# An antibody Fv against a Cupriavidus helix-turn-helix protein

The binder covers a largely helical surface of a helix-turn-helix domain-containing protein from Cupriavidus sp. amp6, where aliphatic side chains lie among charged and polar ones. All structures and binding effects here are computed, not measured.

Target: MKCTIELNDVEKRTLQELALGHPYEDFRARGQGMVLLDAGQRVHEIATQLDVSKKTVYNWMNAWREKGLCGLLNGHKGGRPRSLSEDM

Starting Fv: VH: EVQLVESGGGLVKPGGSLRLSCAASGFTVSDNLMNWVRQAPGKGLEWVGRIVAKSLGGPTDYAAPVKGRFTISRDDSKNTLYLQMNSLKSEDTAVYYCTTPPNPEYPFGVLAYWGQGTLVTVSS VL: QSVLTQPPSVSGAPGQRVTISCTGSSSNVGAGEFLYWYQQLPGTAPKLIIYGKNNRPSGVPDRFSASKSGPSASLAITGLQAEDEADYYCQSIRFGRRPIPVFGTGTKVTVL

The predicted pose of the binder on its target:
């Protein structure tokens, strides 16, 4: 049985907004990754679509499982935010 | 009841400009992602661009054929979306629709509400 | 330019089943949650009829359904009726730096 991510309606809206609108490319990618995981797409396919490593996708999954949105938005994992408005 | 009403279409010569309006009711334009989609006569649907909600800074994105010529904006006091079209070409001839995704019931990127459209004709 | 290919037309007699294919890269079509279908009656704006894998907005009859197989998705209309004569478009999302909607080329359904 595959490990999956299931989002409630509030989480879906938040992550969809992150995927479209966040000023930082890294946070948009994380939002897209979570939306695709909730849709049941495989990690390999997500990595190809977003041009990231499979490890990066697994890191997003683990951060979400550990701390939810706060885990995804803590800026110390794998990427460097470049804007003062990261907490938008 | 959600309603979207486009206006401002008409006949214009190549190189000219038009500004389209999309008056919205039943929801707040600035709280939502808003899209423009066009359809040339007898042809298919083509995404033109979008403006993201104000809470996310309101960035805009455009399709390659219109980038640099078209500008999407909104006026929050009038609950109205705009499409400024400059340097118009014959291939811009189309019915222009504004659309918005519904709130969270629908998945990412759905275009659930559409206006009736406004025709733009670019011809000599 | 669309990256999703549909047949230009399909036809059927009343009561028959017709299908409309939508073919693109497996990444666009393989995410069935993000493949949507629109009906456009002559002279009107498009209307959403299928979202997600096979969900219908309220008011859309259950004779409309969707499925996918690899890089190809299909809309099926069973019990074809005269009112189904319209143009049909699939839509997906091109994921990447900024995700954008992408439409299929469109299919005219004719009821014989």
């Amino acid at each position: 049985m595959k490990c999956t991510i299931e989002l409630n309606d509030v989480e879906k809206r938040t992550l969809q907004e992150l995927a479209l609108g966040h000023p930082y490319e890294d946070f948009r990618a994380r939002g897209q990754g979570m939306v695709l995981l909730d849709a049941g797409q495989r990690v390999h396919e997500i990595a190809t679509q977003l041009d990231v490593s499979k490890k990066t996708v697994y890191n997003w999954m683990n951060a979400w499982r550990e701390k939810g949105l706060c885990g995804l938005l803590n800026g110390h994992k794998g990427g460097r935010p470049r804007s003062l408005s990261e907490d938008m | 009841e959600v309603q979207l009403v486009e206006s401002g279409g008409g006949l214009v010569k190549p190189g000219g400009s038009l500004r389209l309006s999309c008056a919205a009711s039943g929801f707040t334009v600035s709280d939502n992602l808003m899209n423009w989609v066009r359809q040339a006569p007898g042809k298919g649907l083509e995404w033109v661009g979008r403006i993201v909600a104000k809470s996310l800074g309101g960035p805009t994105d455009y399709a390659a054929p219109v980038k640099g010529r078209f500008t999407i904006s909104r006026d929050d006091s009038k609950n109205t979306l705009y499409l400024q079209m400059n340097s118009l070409k014959s291939e811009d001839t189309a019915v222009y629709y504004c659309t918005t995704p519904p709130n969270p019931e629908y998945p990412f990127g759905v275009l659930a509400y559409w206006g009736q459209g406004t025709l733009v004709t670019v011809s000599s | 330019q669309s990256v999703l290919t549909q047949p230009p037309s399909v036809s059927g007699a009343p009561g028959q089943r017709v299908t409309i294919s939508c073919t693109g890269s497996s990444s666009n079509v393989g995410a069935g949650e993000f493949l949507y279908w629109y009906q456009q009656l002559p002279g009107t704006a498009p209307k959403l009829i299928i979202y997600g894998k096979n969900n219908r907005p309220s008011g859309v009859p259950d004779r409309f359904s969707a499925s996918k197989s690899g890089p190809s998705a299909s809309l099926a209309i069973t019990g074809l009726q005269a009112e189904d004569e319209a143009d049909y478009y699939c839509q997906s999302i091109r994921f990447g730096r900024r995700p954008i909607p992408v439409f299929g080329t469109g299919t005219k359904v004719t009821v014989l």

Binder residues are marked HC (heavy chain) or LC (light chain), and unmarked residues belong to the target. Numbering is sequential along each chain. Each variant is compared with the template, the best design so far.

## CDR-L3 and the Gln32 region

The variant combining LC p.Phe95Leu and LC p.Arg98Tyr is predicted to bind about as tightly as the template. LC Phe95 rests on Gln32 and Leu36, whereas leucine meets Gln49. LC Arg98 hydrogen-bonds to the Leu20 backbone and lies against the like-charged Arg28; tyrosine instead bonds to Glu25. LC Pro99 loses Gln32. Gains and losses may cancel, and neither change is kept.

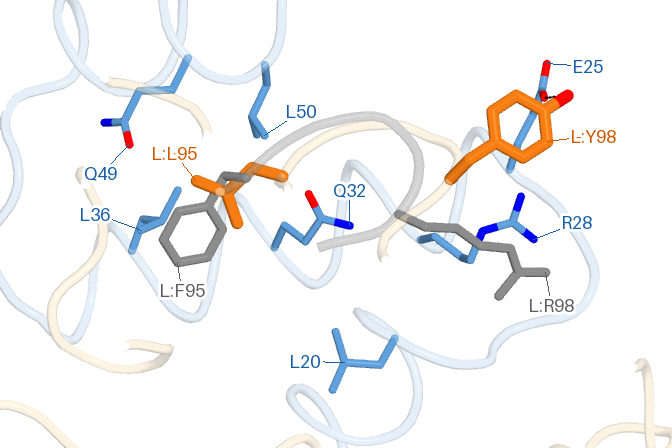
LC p.Phe95Leu and LC p.Arg98Tyr near Glu25, Arg28, Gln32 and Leu36, with old side chains gray, new ones orange and target residues blue. Each close-up shows one of several predicted models, with close polar atoms joined by dashes; the description keeps to bonds found in a majority of the models.

In the modelled complex, LC p.Phe95Asn is a strongly affinity-reducing change. No reliable binding arrangement emerges, so its contacts are unknown. A small polar amide is probably a poor substitute for a ring covering Gln32 and Leu36.

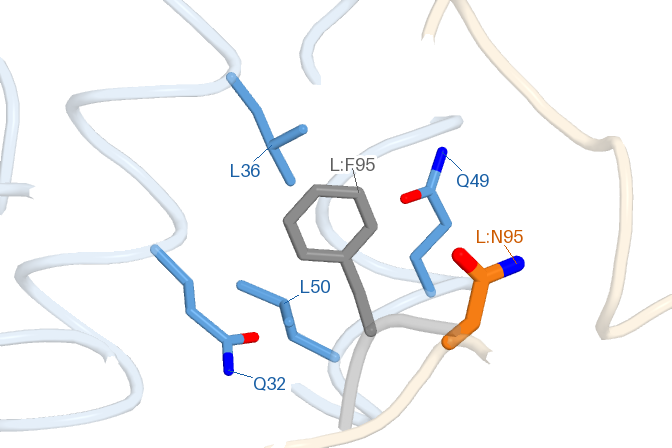
LC p.Phe95Asn with Gln32, Leu36, Gln49 and Leu50.

LC p.Phe95Leu alone is classed as affinity-neutral in the prediction. Leucine again trades Gln32 and Leu36 for Gln49, and LC Pro99 again loses Gln32. Set beside asparagine, this suggests that hydrophobic bulk matters more here than aromaticity. Phenylalanine stays.

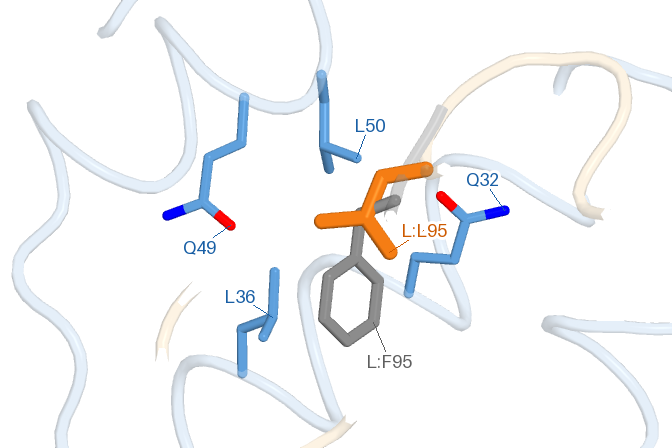
LC p.Phe95Leu with Gln32, Leu36, Gln49 and Leu50.

## Around Leu20 and Glu17

With HC p.Arg50Trp, the predicted hold on the target is neither tighter nor looser. The CDR-H2 arginine only grazes Leu20, while tryptophan packs against it. The added nonpolar contact brings no evident benefit and is not adopted.

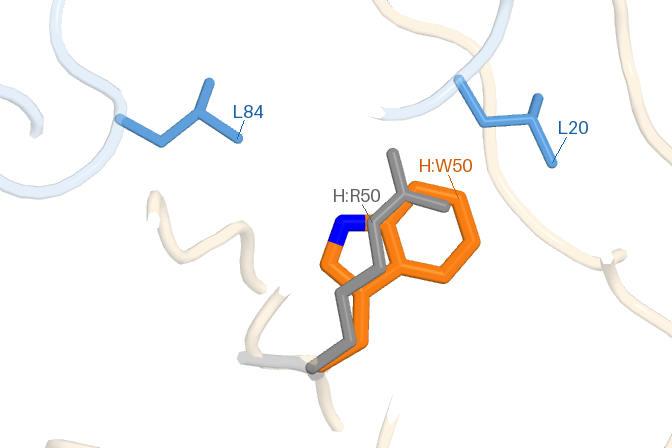
HC p.Arg50Trp near Leu20, with the old binder laid onto the new pose.

The variant pairing HC p.Phe108Trp with LC p.Arg94Glu is expected to bind less tightly than the template. HC Phe108, in CDR-H3, lies against Gln16, Ala19 and Leu20, while LC Arg94 has no stable target contact. The variant cannot be placed with confidence. The larger ring may not fit, or the charge reversal may disturb CDR-L3.

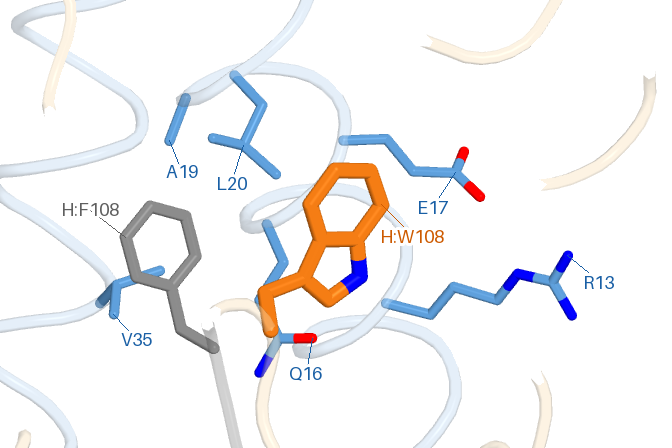
HC p.Phe108Trp near Gln16, Ala19 and Leu20, with the variant laid onto the template's pose.

LC p.Pro99Leu is computed to be an affinity-neutral change. Leucine retains proline's contacts with Leu20 and Gln32 and adds Ala19, but LC Glu33 now sits near the like-charged Asp38, possibly offsetting the extra packing. The template stands.

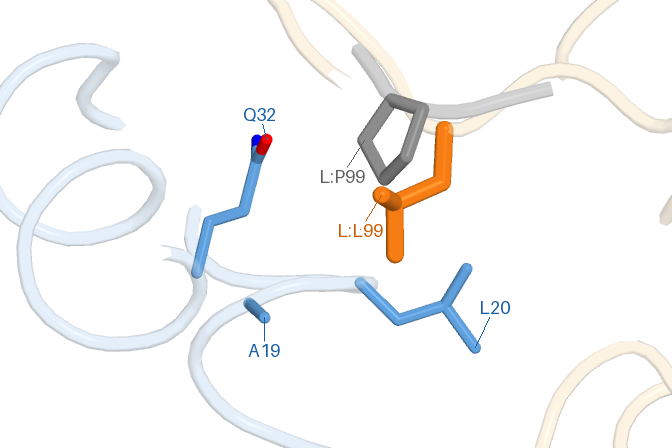
LC p.Pro99Leu with Ala19, Leu20 and Gln32.

HC p.Ser55His with HC p.Glu105Pro is predicted to be strongly affinity-enhancing. Neither original residue engages the target consistently. In CDR-H2, histidine reaches Glu17 and hydrogen-bonds to it; in CDR-H3, proline packs against Asp9. Removing a negative charge near acidic residues and stiffening the loop could also help, though the two contributions cannot be separated. Both changes enter the template.

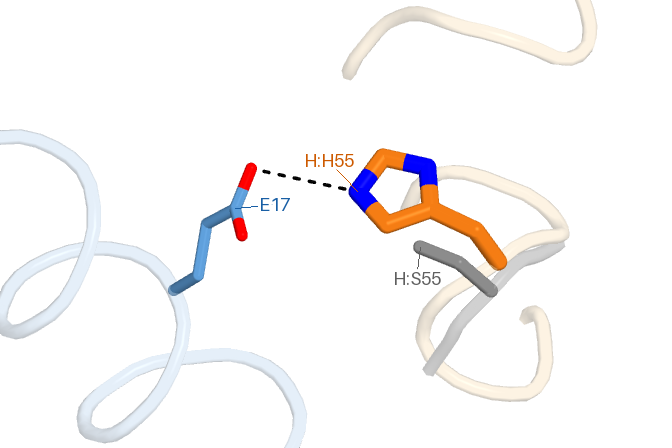
HC p.Ser55His with Glu17.

With HC p.Phe108Lys and LC p.Glu33Leu, the modelled hold is much looser. The phenylalanine in this template covers Gln16, Leu20 and Val35, but lysine scarcely reaches Leu20. The binder adopts another pose, in which LC residue 33 leaves Ala39 for Arg13 and Gln16, bonding to the latter through its backbone. A charge on the nonpolar patch is a plausible cause, although both changes may contribute.

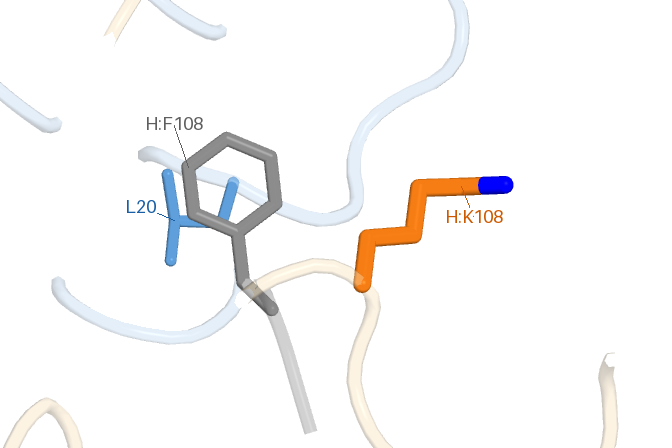
HC p.Phe108Lys near Leu20, with the old binder laid onto the new pose.

## The CDR3 loops, from Gln16 to Arg28

The variant carrying LC p.Arg98Asn and LC p.Pro99Ser is predicted to bind less tightly. Asparagine hydrogen-bonds to Arg28 but gives up arginine's bond to the Leu20 backbone, and serine only brushes Leu20 and Gln32. LC Arg97 loses its backbone bond to Arg28, while HC Phe108 gains Ala19. Lost packing and a more flexible loop may outweigh relief from charge repulsion.

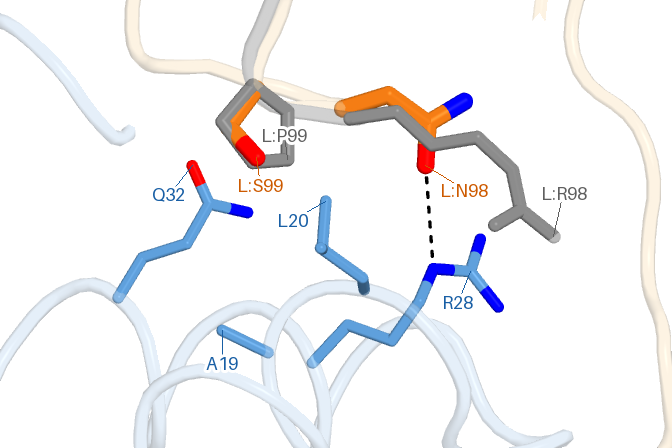
LC p.Arg98Asn and LC p.Pro99Ser with Ala19, Leu20, Arg28 and Gln32.

Together, HC p.Phe108Val and LC p.Phe95Tyr sharply reduce computed affinity. Tyrosine keeps Gln32 and Leu36, but the pose shifts: valine loses Val35 and lies along Arg13, Gln16, Glu17 and Leu20. New hydrogen bonds form, including one from HC Arg50 to the Leu20 backbone, while LC Arg98 loses its own and HC Pro105 leaves Asp9. Valine may be too small to preserve the original seating, though the tyrosine hydroxyl could share responsibility.

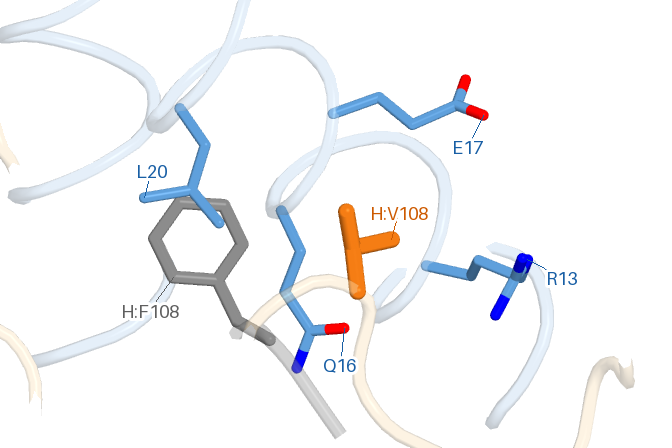
HC p.Phe108Val with Arg13, Gln16, Glu17 and Leu20, the old binder laid onto the new pose.

For LC p.Arg98Tyr alone, the predicted class is affinity-neutral. Tyrosine makes only glancing contact with Arg28 and Gln32. The bond to the Leu20 backbone therefore seems dispensable, perhaps because the repulsion from Arg28 disappears with it. Arginine is retained.

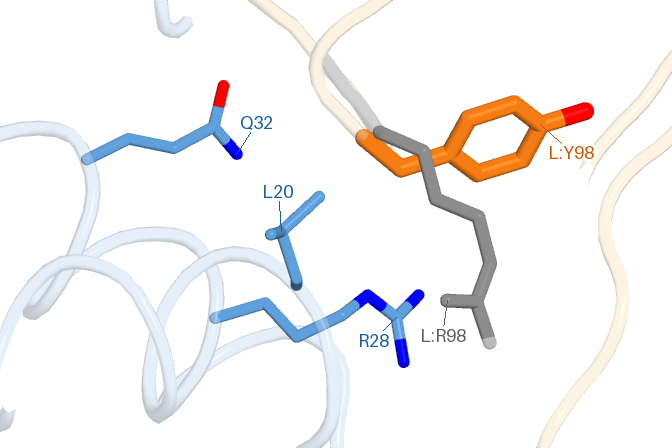
LC p.Arg98Tyr with Leu20, Arg28 and Gln32.

LC p.Arg97Ser tightens the predicted hold. Arginine forms a salt bridge with Glu25 and a backbone bond to Arg28. Serine gives up the bridge, keeps the backbone bond and adds another hydrogen bond to Arg28; HC Pro105 loses Asp9. A short neutral partner for Arg28 appears to be worth more than the ion pair. The change joins the template.

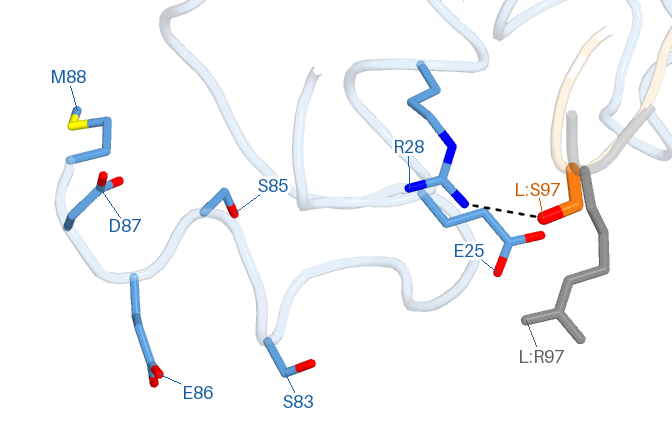
LC p.Arg97Ser with Glu25 and Arg28.

## CDR-L1 and the Val35 to Gln49 edge

The variant with LC p.Ala31Ser and LC p.Phe34Leu is expected to bind more tightly. Where alanine merely skims Gln41, serine hydrogen-bonds to the Ala39 backbone. Leucine keeps phenylalanine's contact with Ala39 but drops Val35. Elsewhere, HC His55 packs against Glu17 and HC Pro105 regains Asp9. The hydroxyl, the smaller side chain or both may let the binder settle better, and both are carried forward.

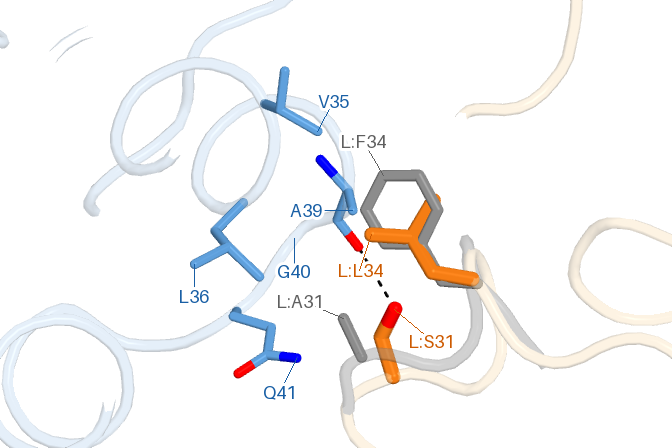
LC p.Ala31Ser and LC p.Phe34Leu with Val35, Leu36, Ala39 and Gln41.

HC p.Phe108Tyr with LC p.Gly30Arg is affinity-reducing in the model. Tyrosine keeps Gln16 and Val35 but loses Ala19 and Leu20. Arginine, replacing a glycine that hardly meets Gln41, forms a salt bridge with Glu45, and LC Asn28 bonds to Gln41. However, LC Ser27 leaves Qln49 and LC Ser31 loses its bond to Ala39. The new polar contacts apparently do not repay these losses.

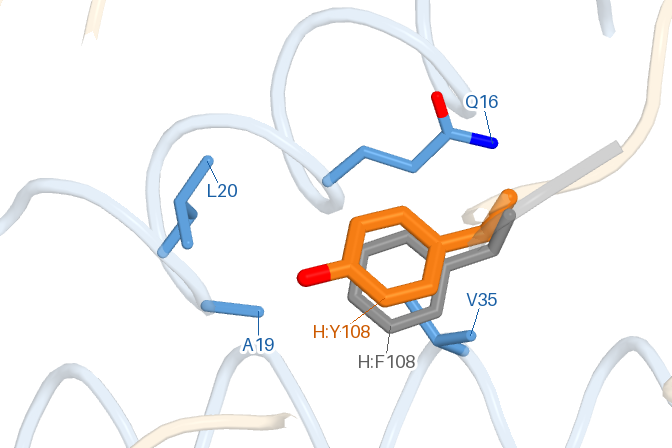
HC p.Phe108Tyr with Gln16, Ala19, Leu20 and Val35.

## The Glu17 helix and its neighbours

HC p.Leu56Asp with HC p.Pro104Arg is classed as affinity-reducing by prediction. Leucine packs against Glu17; aspartate does too, but brings a like charge, and HC His55 loses its packing there. Proline rests on Arg13, whereas arginine finds no lasting partner. Each change puts a charge where the target offers the same sign, which probably explains the loss.

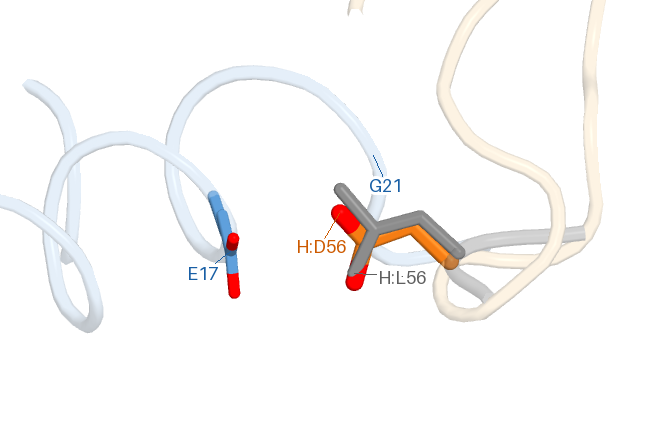
HC p.Leu56Asp with Glu17 and Gly21.

Reverting two positions, through HC p.His55Ser and LC p.Ser97Arg, loosens the computed hold. HC residue 55 no longer engages Glu17, and LC residue 97 recovers the Glu25 salt bridge at the cost of its additional bond to Arg28. This agrees with the earlier preference for LC Ser97 but does not isolate the histidine's value.

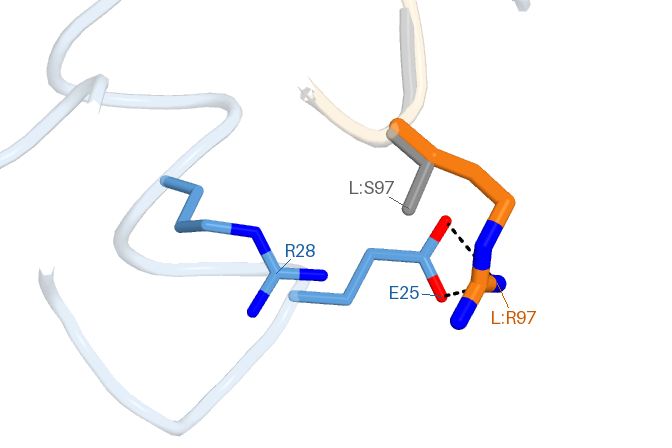
LC p.Ser97Arg with Glu25 and Arg28.

The variant combining HC p.Phe108Leu and LC p.Phe95Leu is predicted to bind far less tightly. HC Leu108 keeps Gln16, Leu20 and Val35, losing only Ala19, and LC Leu95 keeps Gln32, Leu36 and Gln49. HC Tyr106 gains Gln16 and LC Leu34 gains Leu36, while HC His55 loses packing on Glu17 and LC Ser27 and LC Ser31 lose their contacts. These shifts hardly explain so large a drop. Since LC p.Phe95Leu was neutral on an earlier template, suspicion falls on HC position 108, or on removing both rings at once.

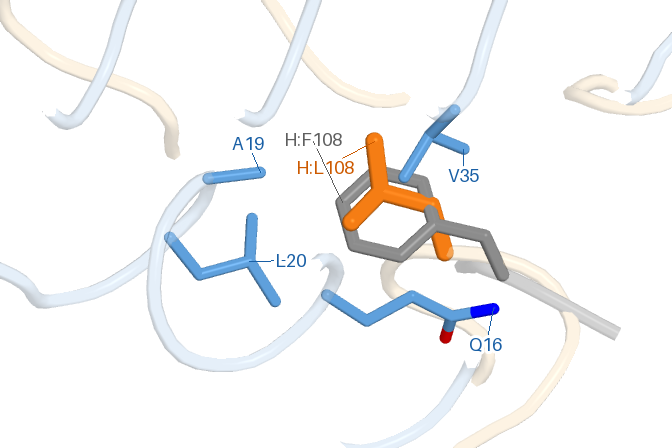
HC p.Phe108Leu with Gln16, Ala19, Leu20 and Val35.

HC p.Gly109Leu is an affinity-enhancing change in the modelled complex. Glycine makes no steady contact, while leucine packs against Leu20 alongside HC Phe108. It probably buries more of that nonpolar side chain while leaving the ring in service. This change is kept.

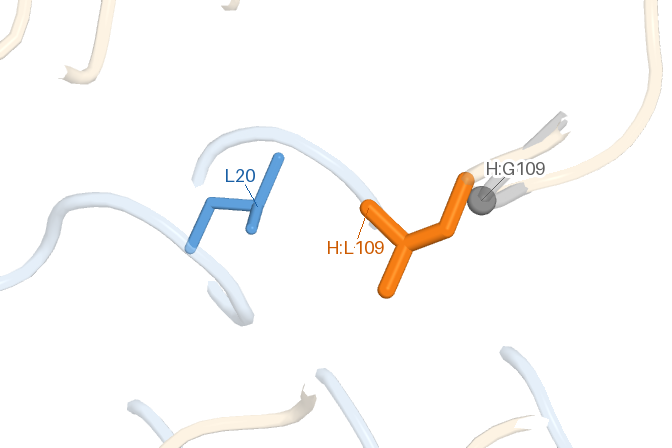
HC p.Gly109Leu with Leu20.

## The interface as a whole

The best design carries HC p.Ser55His, p.Glu105Pro and p.Gly109Leu, with LC p.Ala31Ser, p.Phe34Leu and p.Arg97Ser. It is predicted to bind far better than the starting Fv, through a confidently modelled interface.

Final Fv: VH: EVQLVESGGGLVKPGGSLRLSCAASGFTVSDNLMNWVRQAPGKGLEWVGRIVAKHLGGPTDYAAPVKGRFTISRDDSKNTLYLQMNSLKSEDTAVYYCTTPPNPPYPFLVLAYWGQGTLVTVSS VL: QSVLTQPPSVSGAPGQRVTISCTGSSSNVGSGELLYWYQQLPGTAPKLIIYGKNNRPSGVPDRFSASKSGPSASLAITGLQAEDEADYYCQSIRFGSRPIPVFGTGTKVTVL

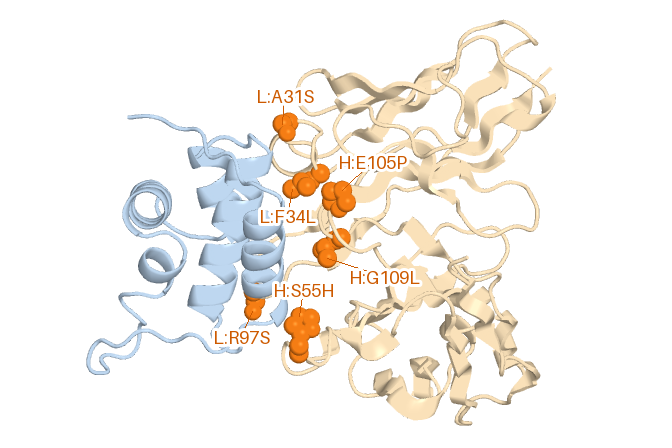
The final complex, with the target pale blue, the binder pale orange and side chains that differ from the start as orange spheres.

The predictions favor a hydrophobic core over Leu20 and Val35, supplied by HC Phe108 and supported by HC Leu109. Every variant replacing that phenylalanine fares worse, though each also carries a second change. LC position 95 needs nonpolar bulk near Gln32, Leu36 and Gln49: phenylalanine serves, and leucine is tolerated alone. LC position 99 accepts proline or leucine.

Around this core, the predictions favor uncharged hydrogen-bond partners: LC Ser97 for Arg28 and, within paired changes, HC His55 for Glu17 and LC Ser31 for the Ala39 backbone. Their companions, HC Pro105 and LC Leu34, are worth keeping, although the proline's contact with Asp9 is absent from the final model. HC Leu56 and HC Pro104 provide neutral packing against Glu17 and Arg13.

The models argue against a small polar residue at LC position 95, adding like charges beside Glu17 or Arg13, and giving up packing or short hydrogen bonds for a peripheral salt bridge.